# Shaping a minibinder against a KARI Rossmann domain

Our target was a KARI N-terminal Rossmann domain-containing protein from Bacillales, and the sequence here may be just one domain of it.

The target sequence: MMPSKLQVPDYLYGKTIAILGYSSEGKEYARLLREQQIPVVIGLRPVDDTWTEAERDGFEVKTLWEAVESASIIQVW

The starting minibinder, 70 residues long: SVNFNPYEVDEYILITRDKKGVVRQFNIIVPNPDISYDIIREVYLSFRRQGVIVRAFVRIKGKVYEVDLN

Modelled complex:
């Protein structure tokens, strides 16, 4: 397992999680959540260079506001 | 201007009330404080633009404070 900040806490299971940002750390955590079958939505600004990359990686991508509105738990990476 | 230190914020809490009177709470964890304030403020203002009443709070060292993100 990666360092402690990359662990998936028990309280996230059964929840939809919004990750705001697709930086290297945010991307890594989003992939970890998907491996654990936790639903993930990526929230980005429309002009964010990583929007297409996140979609190509198979994630659902929404604007920041839409991602927050659709999620049970939100994290800013 | 900001009247709290964003680098001390562990969590932002947004409490919203939509036009139907439905109240929701959004707990926003901040592993990276460097960019969090700007992102959270953008979310807050987006709720306001949609006509949603929103109150914002920060958790700092175990205590919760209401803040103004306008």

Let's begin with the site. The target offered a strand edge, from Ile73 to Val76, followed by Trp77 in a loop. Beside it lay a hydrophobic surface formed by Leu20 and the helical residues Leu64, Trp65 and Val68, with charged Arg45 and Glu69 nearby. The binder paired its second strand with that edge and rested its first helix on the hydrophobic surface.

None of these binders was made or tested, so every structure and outcome is a prediction. We'll compare each mutant with the baseline, meaning the best design up to that point.

## 1. I40W

When I40W was assessed, its predicted binding was weaker than the baseline's. Ile40, in the binder's helix, only grazed target Val76, and with tryptophan there the complex could not be modelled reliably. Perhaps the large ring had no room.

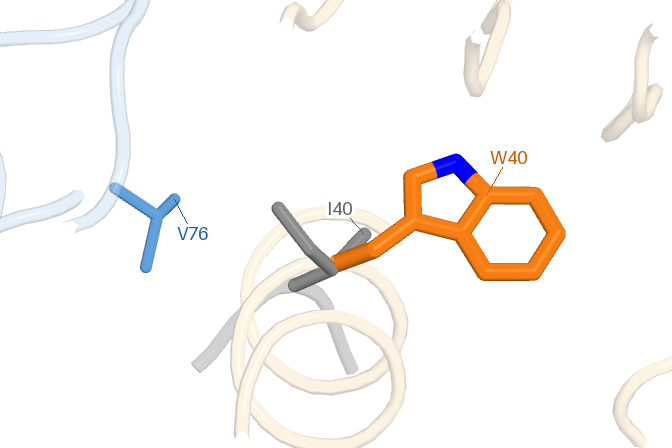
I40W near target Val76, with the old side chain in gray, the new one in orange and the target in blue. In every panel, a dashed line is a polar contact in that particular model; only those that persist from model to model count as bonds in the text.

## 2. F26Y

With F26Y, the binder was expected to bind about as strongly. On its second strand, Phe26 lay against target Val68, Glu69 and Ile74. Tyrosine lost Glu69 but kept the hydrophobic partners, which suggests that the ring was what mattered. The baseline kept phenylalanine.

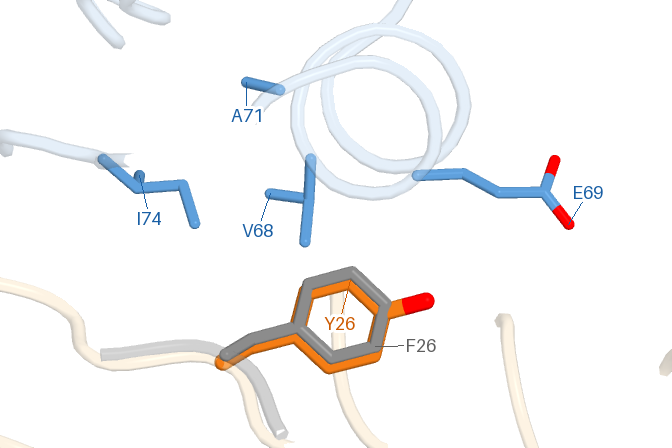
F26Y with target Val68, Glu69, Ala71 and Ile74.

## 3. I39A

Once I39A was made, the predicted interaction was undermined. Ile39 had reached from the binder's helix to target Leu20, Leu64 and Val76, and the mutant had no dependable placement. A lone methyl group was probably too small to fill that hydrophobic space.

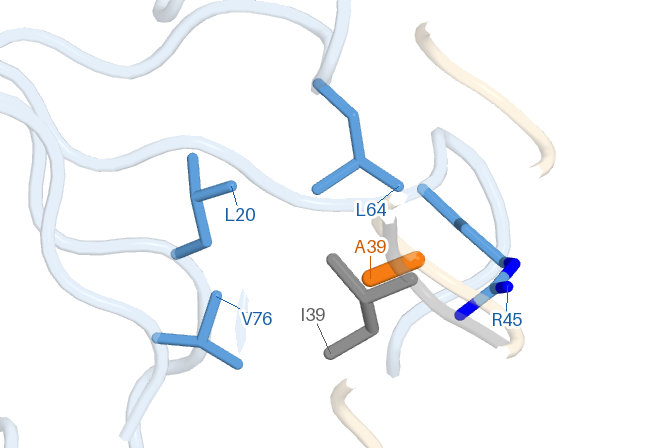
I39A with target Leu20, Arg45, Leu64 and Val76.

## 4. I29E

For I29E, computed binding came out stronger than the baseline's. Ile29, on the binder's pairing strand, made backbone hydrogen bonds with target Ile74 and Val76 and leaned on Gln75. Glutamate kept all this and added hydrogen bonds to target Tyr11 and Gln75. Elsewhere, binder Pro31 gained contact with target Gln75 and Val76, and binder Phe47 with target Glu69.

A polar side chain apparently suited these polar neighbours better than a hydrocarbon did. The change was carried forward.

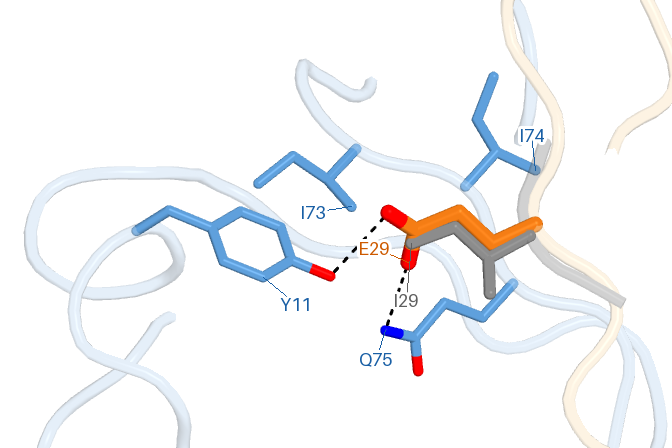
I29E with target Tyr11, Ile73, Ile74 and Gln75.

## 5. P31F

Given P31F, the binder was predicted to bind far more strongly. Pro31, in a binder loop, had touched target Gln75, Val76 and Trp77. Phenylalanine lay against Gln75 and Trp77 and made a backbone hydrogen bond with Val76. Binder Ile35 also reached Val76, while binder Ile40 and Phe47 lost contact with target Val68 in the case of Phe47, and Val76 in the case of Ile40.

Remember that proline has no backbone NH. Replacing it plausibly extended the strand pairing while supplying an aromatic partner for Trp77. This mutant became the baseline.

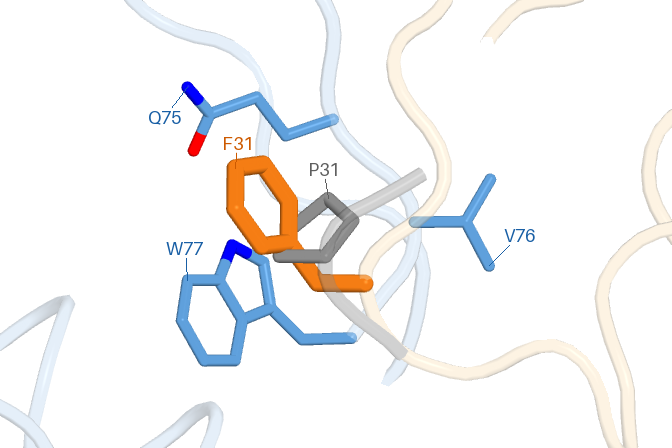
P31F with target Gln75, Val76 and Trp77.

## 6. V30D

After V30D, the modelled interaction was essentially preserved. On the binder's second strand, valine and aspartate alike only brushed target Val76, which may be why a charge was tolerated. Binder Asn32 gained packing against Val76, but the change was not kept.

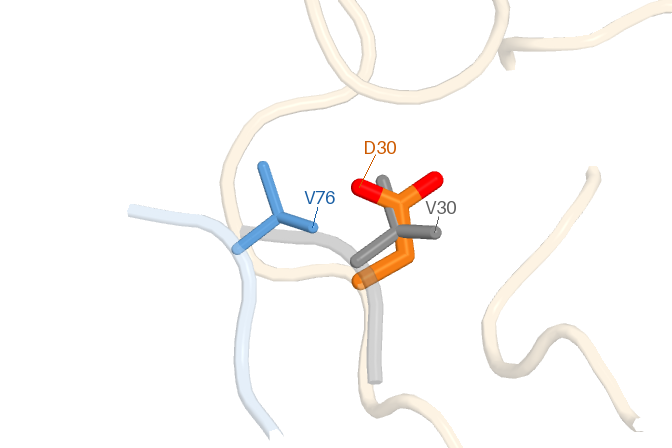
V30D with target Val76.

## 7. F31E

Assessed against the target, F31E was predicted to bind less strongly than the baseline. Glutamate retained the backbone bond to target Val76 and the contact with Trp77, but lost Gln75. So the backbone bond was probably only part of phenylalanine's value, with the ring's packing contributing too.

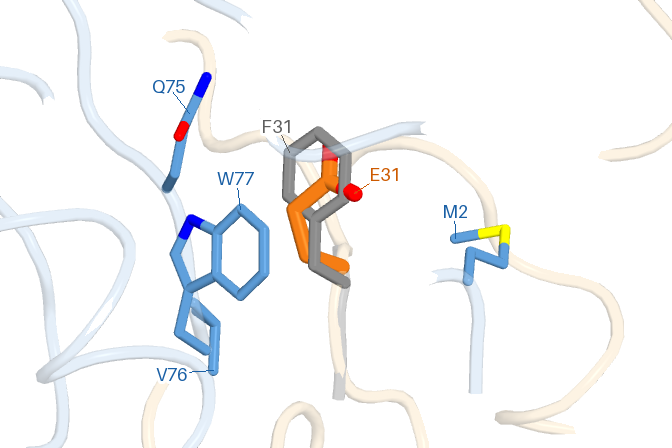
F31E with target Met2, Gln75, Val76 and Trp77.

## 8. I28F

With I28F, the binder was expected to hold the target about as well. Ile28, on the pairing strand, touched target Ile74, and phenylalanine also reached Leu20 and Val68. However, binder Ile39 lost target Val76, and binder Phe47 lost target Glu69. The gains and losses may have cancelled, and isoleucine stayed.

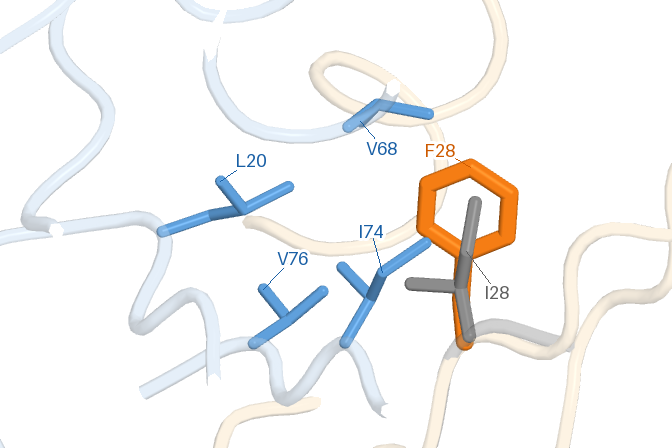
I28F with target Leu20, Val68, Ile74 and Val76.

## 9. I15V

Once I15V was made, the computed interaction stayed much the same. This position sat on the binder's first strand, where neither residue made lasting contact with the target, so the trim presumably left the interface alone. The baseline stood.

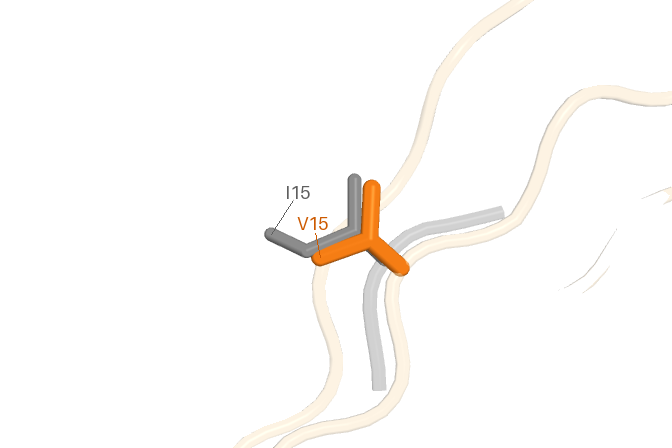
I15V, with no target residue close enough to be drawn.

## 10. I28D and S46W

For the mutant combining I28D and S46W, predicted binding was far weaker than the baseline's. Binder Ile28 had rested on target Ile74, and Ser46, in the binder's helix, on target Trp65. Afterwards, no trustworthy arrangement of the complex emerged. A buried charge could explain that, as could crowding by tryptophan, but we cannot separate the two.

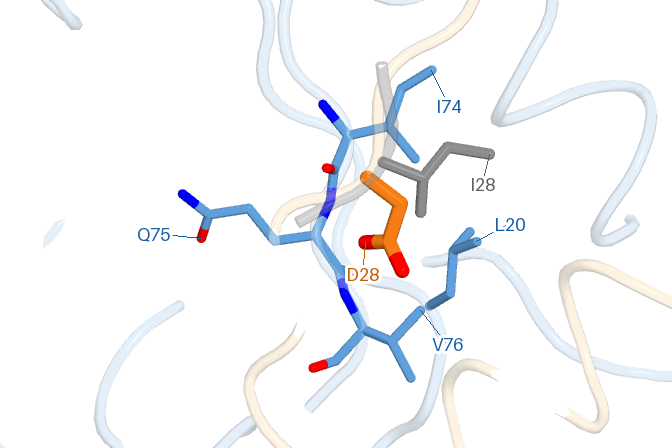
I28D, with the mutant laid onto the earlier design's pose, beside target Leu20, Ile74, Gln75 and Val76.

## 11. N32E and I35M

With N32E and I35M together, the binder was predicted to bind less strongly. In its loop, Glu32 kept asparagine's backbone bond to target Val76 and its packing on Trp77, but lost the hydrogen bond to Trp77's backbone and sat near target Glu25, a like charge. Met35 gave up isoleucine's contact with Val76 and merely skimmed target Arg45. Binder Ser36 and Ile39 lost Val76 too. Repulsion, looser packing or both may have been responsible.

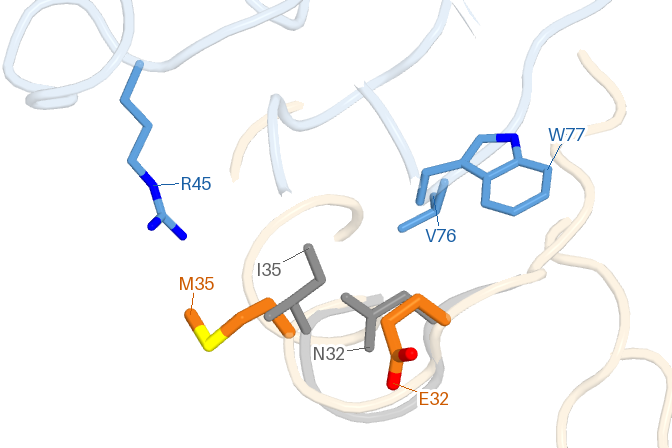
N32E and I35M with target Arg45, Val76 and Trp77.

## 12. I28Y

Once I28Y was made, the predicted interaction was severely undermined. Isoleucine had sat against target Ile74, whereas the tyrosine mutant could not be placed with confidence. Recall that phenylalanine was tolerated here, so the ring alone is a poor explanation. More likely, the added hydroxyl lacked room or a polar partner in these hydrophobic surroundings.

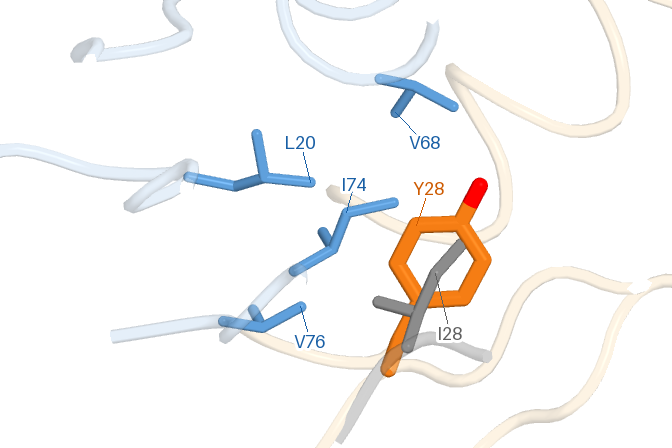
I28Y with target Leu20, Val68, Ile74 and Val76.

## 13. E29D

When E29D was assessed, its computed binding roughly matched the baseline's. Aspartate kept the backbone bonds with target Ile74 and Val76, but lost the hydrogen bond and packing with Gln75. That qualifies our reading of I29E: glutamate's particular side-chain contacts seemed dispensable, and being polar or acidic may have been enough. Glutamate stayed.

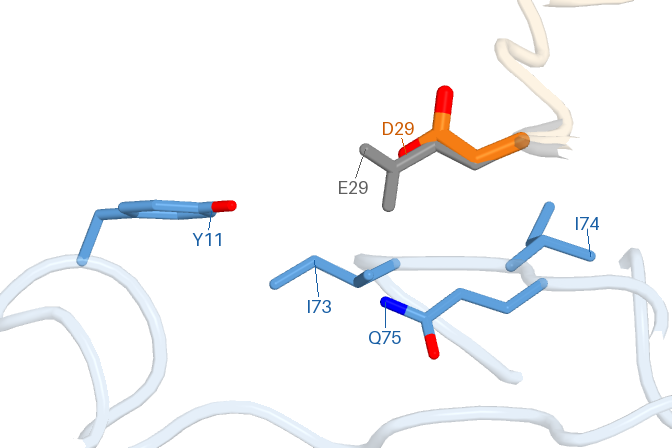
E29D with target Tyr11, Ile73, Ile74 and Gln75.

## 14. N27S

Carrying N27S, the binder was expected to bind about as strongly. Both asparagine and serine made only glancing contact from the pairing strand to target Ile74, so this side chain probably contributed little. The change was not adopted.

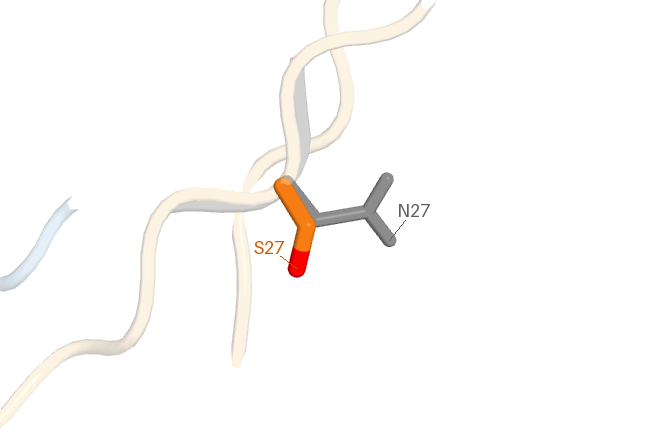
N27S, with no target residue near enough to be drawn.

## 15. I40V and E42D

Once I40V and E42D were made, the predicted interaction was strengthened. Both lay in the binder's helix. Ile40 had been marginal to target Val76, and valine had no persistent target contact. Glu42 had packed against target Arg45 and Leu64 and formed a salt bridge with Arg45, while aspartate kept just the bridge. Binder Asp38 gained a backbone hydrogen bond to that same arginine.

The shorter side chains may have let the helix settle better beside Arg45, though neither change can take the credit alone. Both entered the baseline.

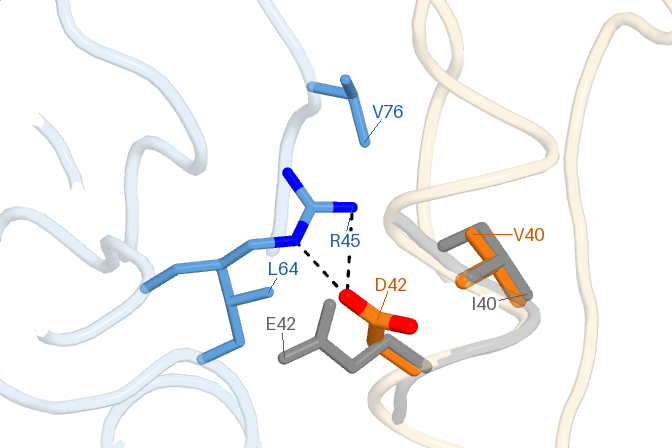
I40V and E42D with target Arg45, Leu64 and Val76.

## 16. E29G and F31L

For E29G with F31L, modelled binding was weaker than the baseline's. Glycine preserved the backbone pairing but lost glutamate's contacts with target Tyr11 and Gln75. Leucine kept phenylalanine's target partners, Gln75, Val76 and Trp77. Glycine may have loosened the strand, or leucine may have packed less well than a ring, and this mutant could not tell us which.

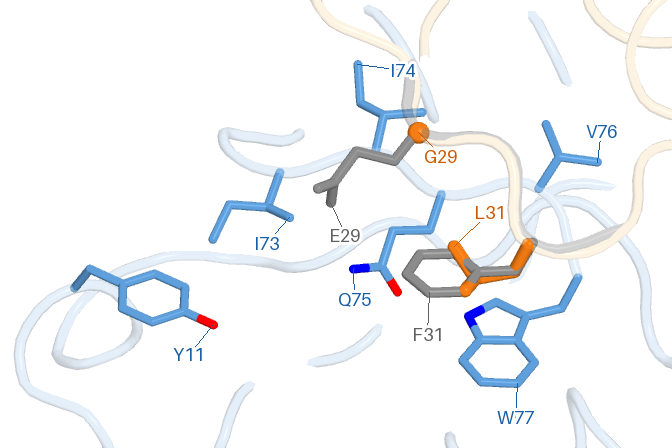
E29G and F31L with target Tyr11, Ile74, Gln75, Val76 and Trp77.

## 17. E29D

With E29D, now on the baseline containing Val40 and Asp42, the binder was again predicted to bind about as strongly. Aspartate lost the side-chain contacts with target Tyr11 and Gln75 but held the backbone bonds to Ile74 and Val76. Once more, glutamate's extra reach seemed unnecessary, and the baseline was unchanged.

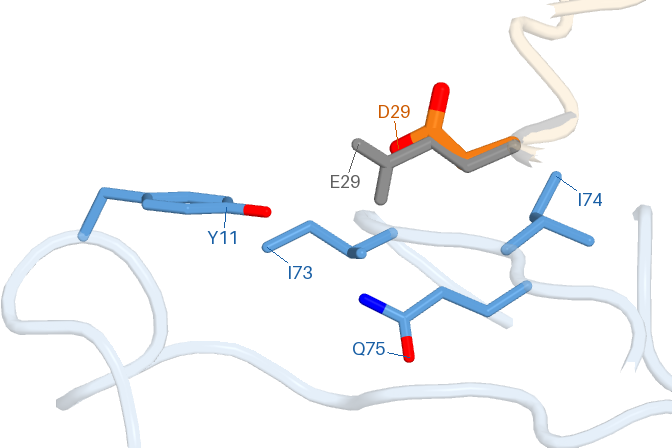
E29D beside target Tyr11, Ile73, Ile74 and Gln75.

## What this target wants from a binder

The best design overall came from mutant 15. It carried I29E, P31F, I40V and E42D, had a confidently modelled interface, and was predicted to bind far more strongly than the start.

Its sequence: SVNFNPYEVDEYILITRDKKGVVRQFNIEVFNPDISYDIVRDVYLSFRRQGVIVRAFVRIKGKVYEVDLN

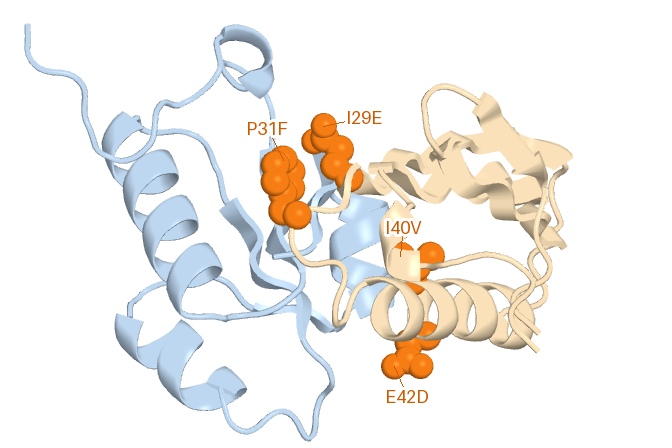
The whole final complex, with the target in pale blue, the binder in pale orange and the side chains that differ from the start as orange spheres.

So what should you take away? First, the predictions favored a binder strand paired with the backbone of target Ile74 and Val76. Along that strand, they supported an aromatic ring at position 26, isoleucine or phenylalanine at 28, and either acidic residue at 29. In the following loop they preferred phenylalanine at 31, against target Gln75 and Trp77, which gave the largest predicted gain.

Second, they favored a helix covering the hydrophobic surface, with binder Ile39 against target Leu20, Leu64 and Val76. Binder Val43 and Phe47 also covered that surface, though neither was varied. An aspartate at 42, facing target Arg45, did well together with valine at 40. Binder positions 15, 27 and 30 were indifferent to the changes tried.

Finally, the predictions argued against tyrosine at binder position 28, proline or glutamate at 31, alanine at 39 and tryptophan at 40. They also disfavored I28D with S46W, N32E with I35M, and E29G with F31L, although those warnings apply only to the pairs.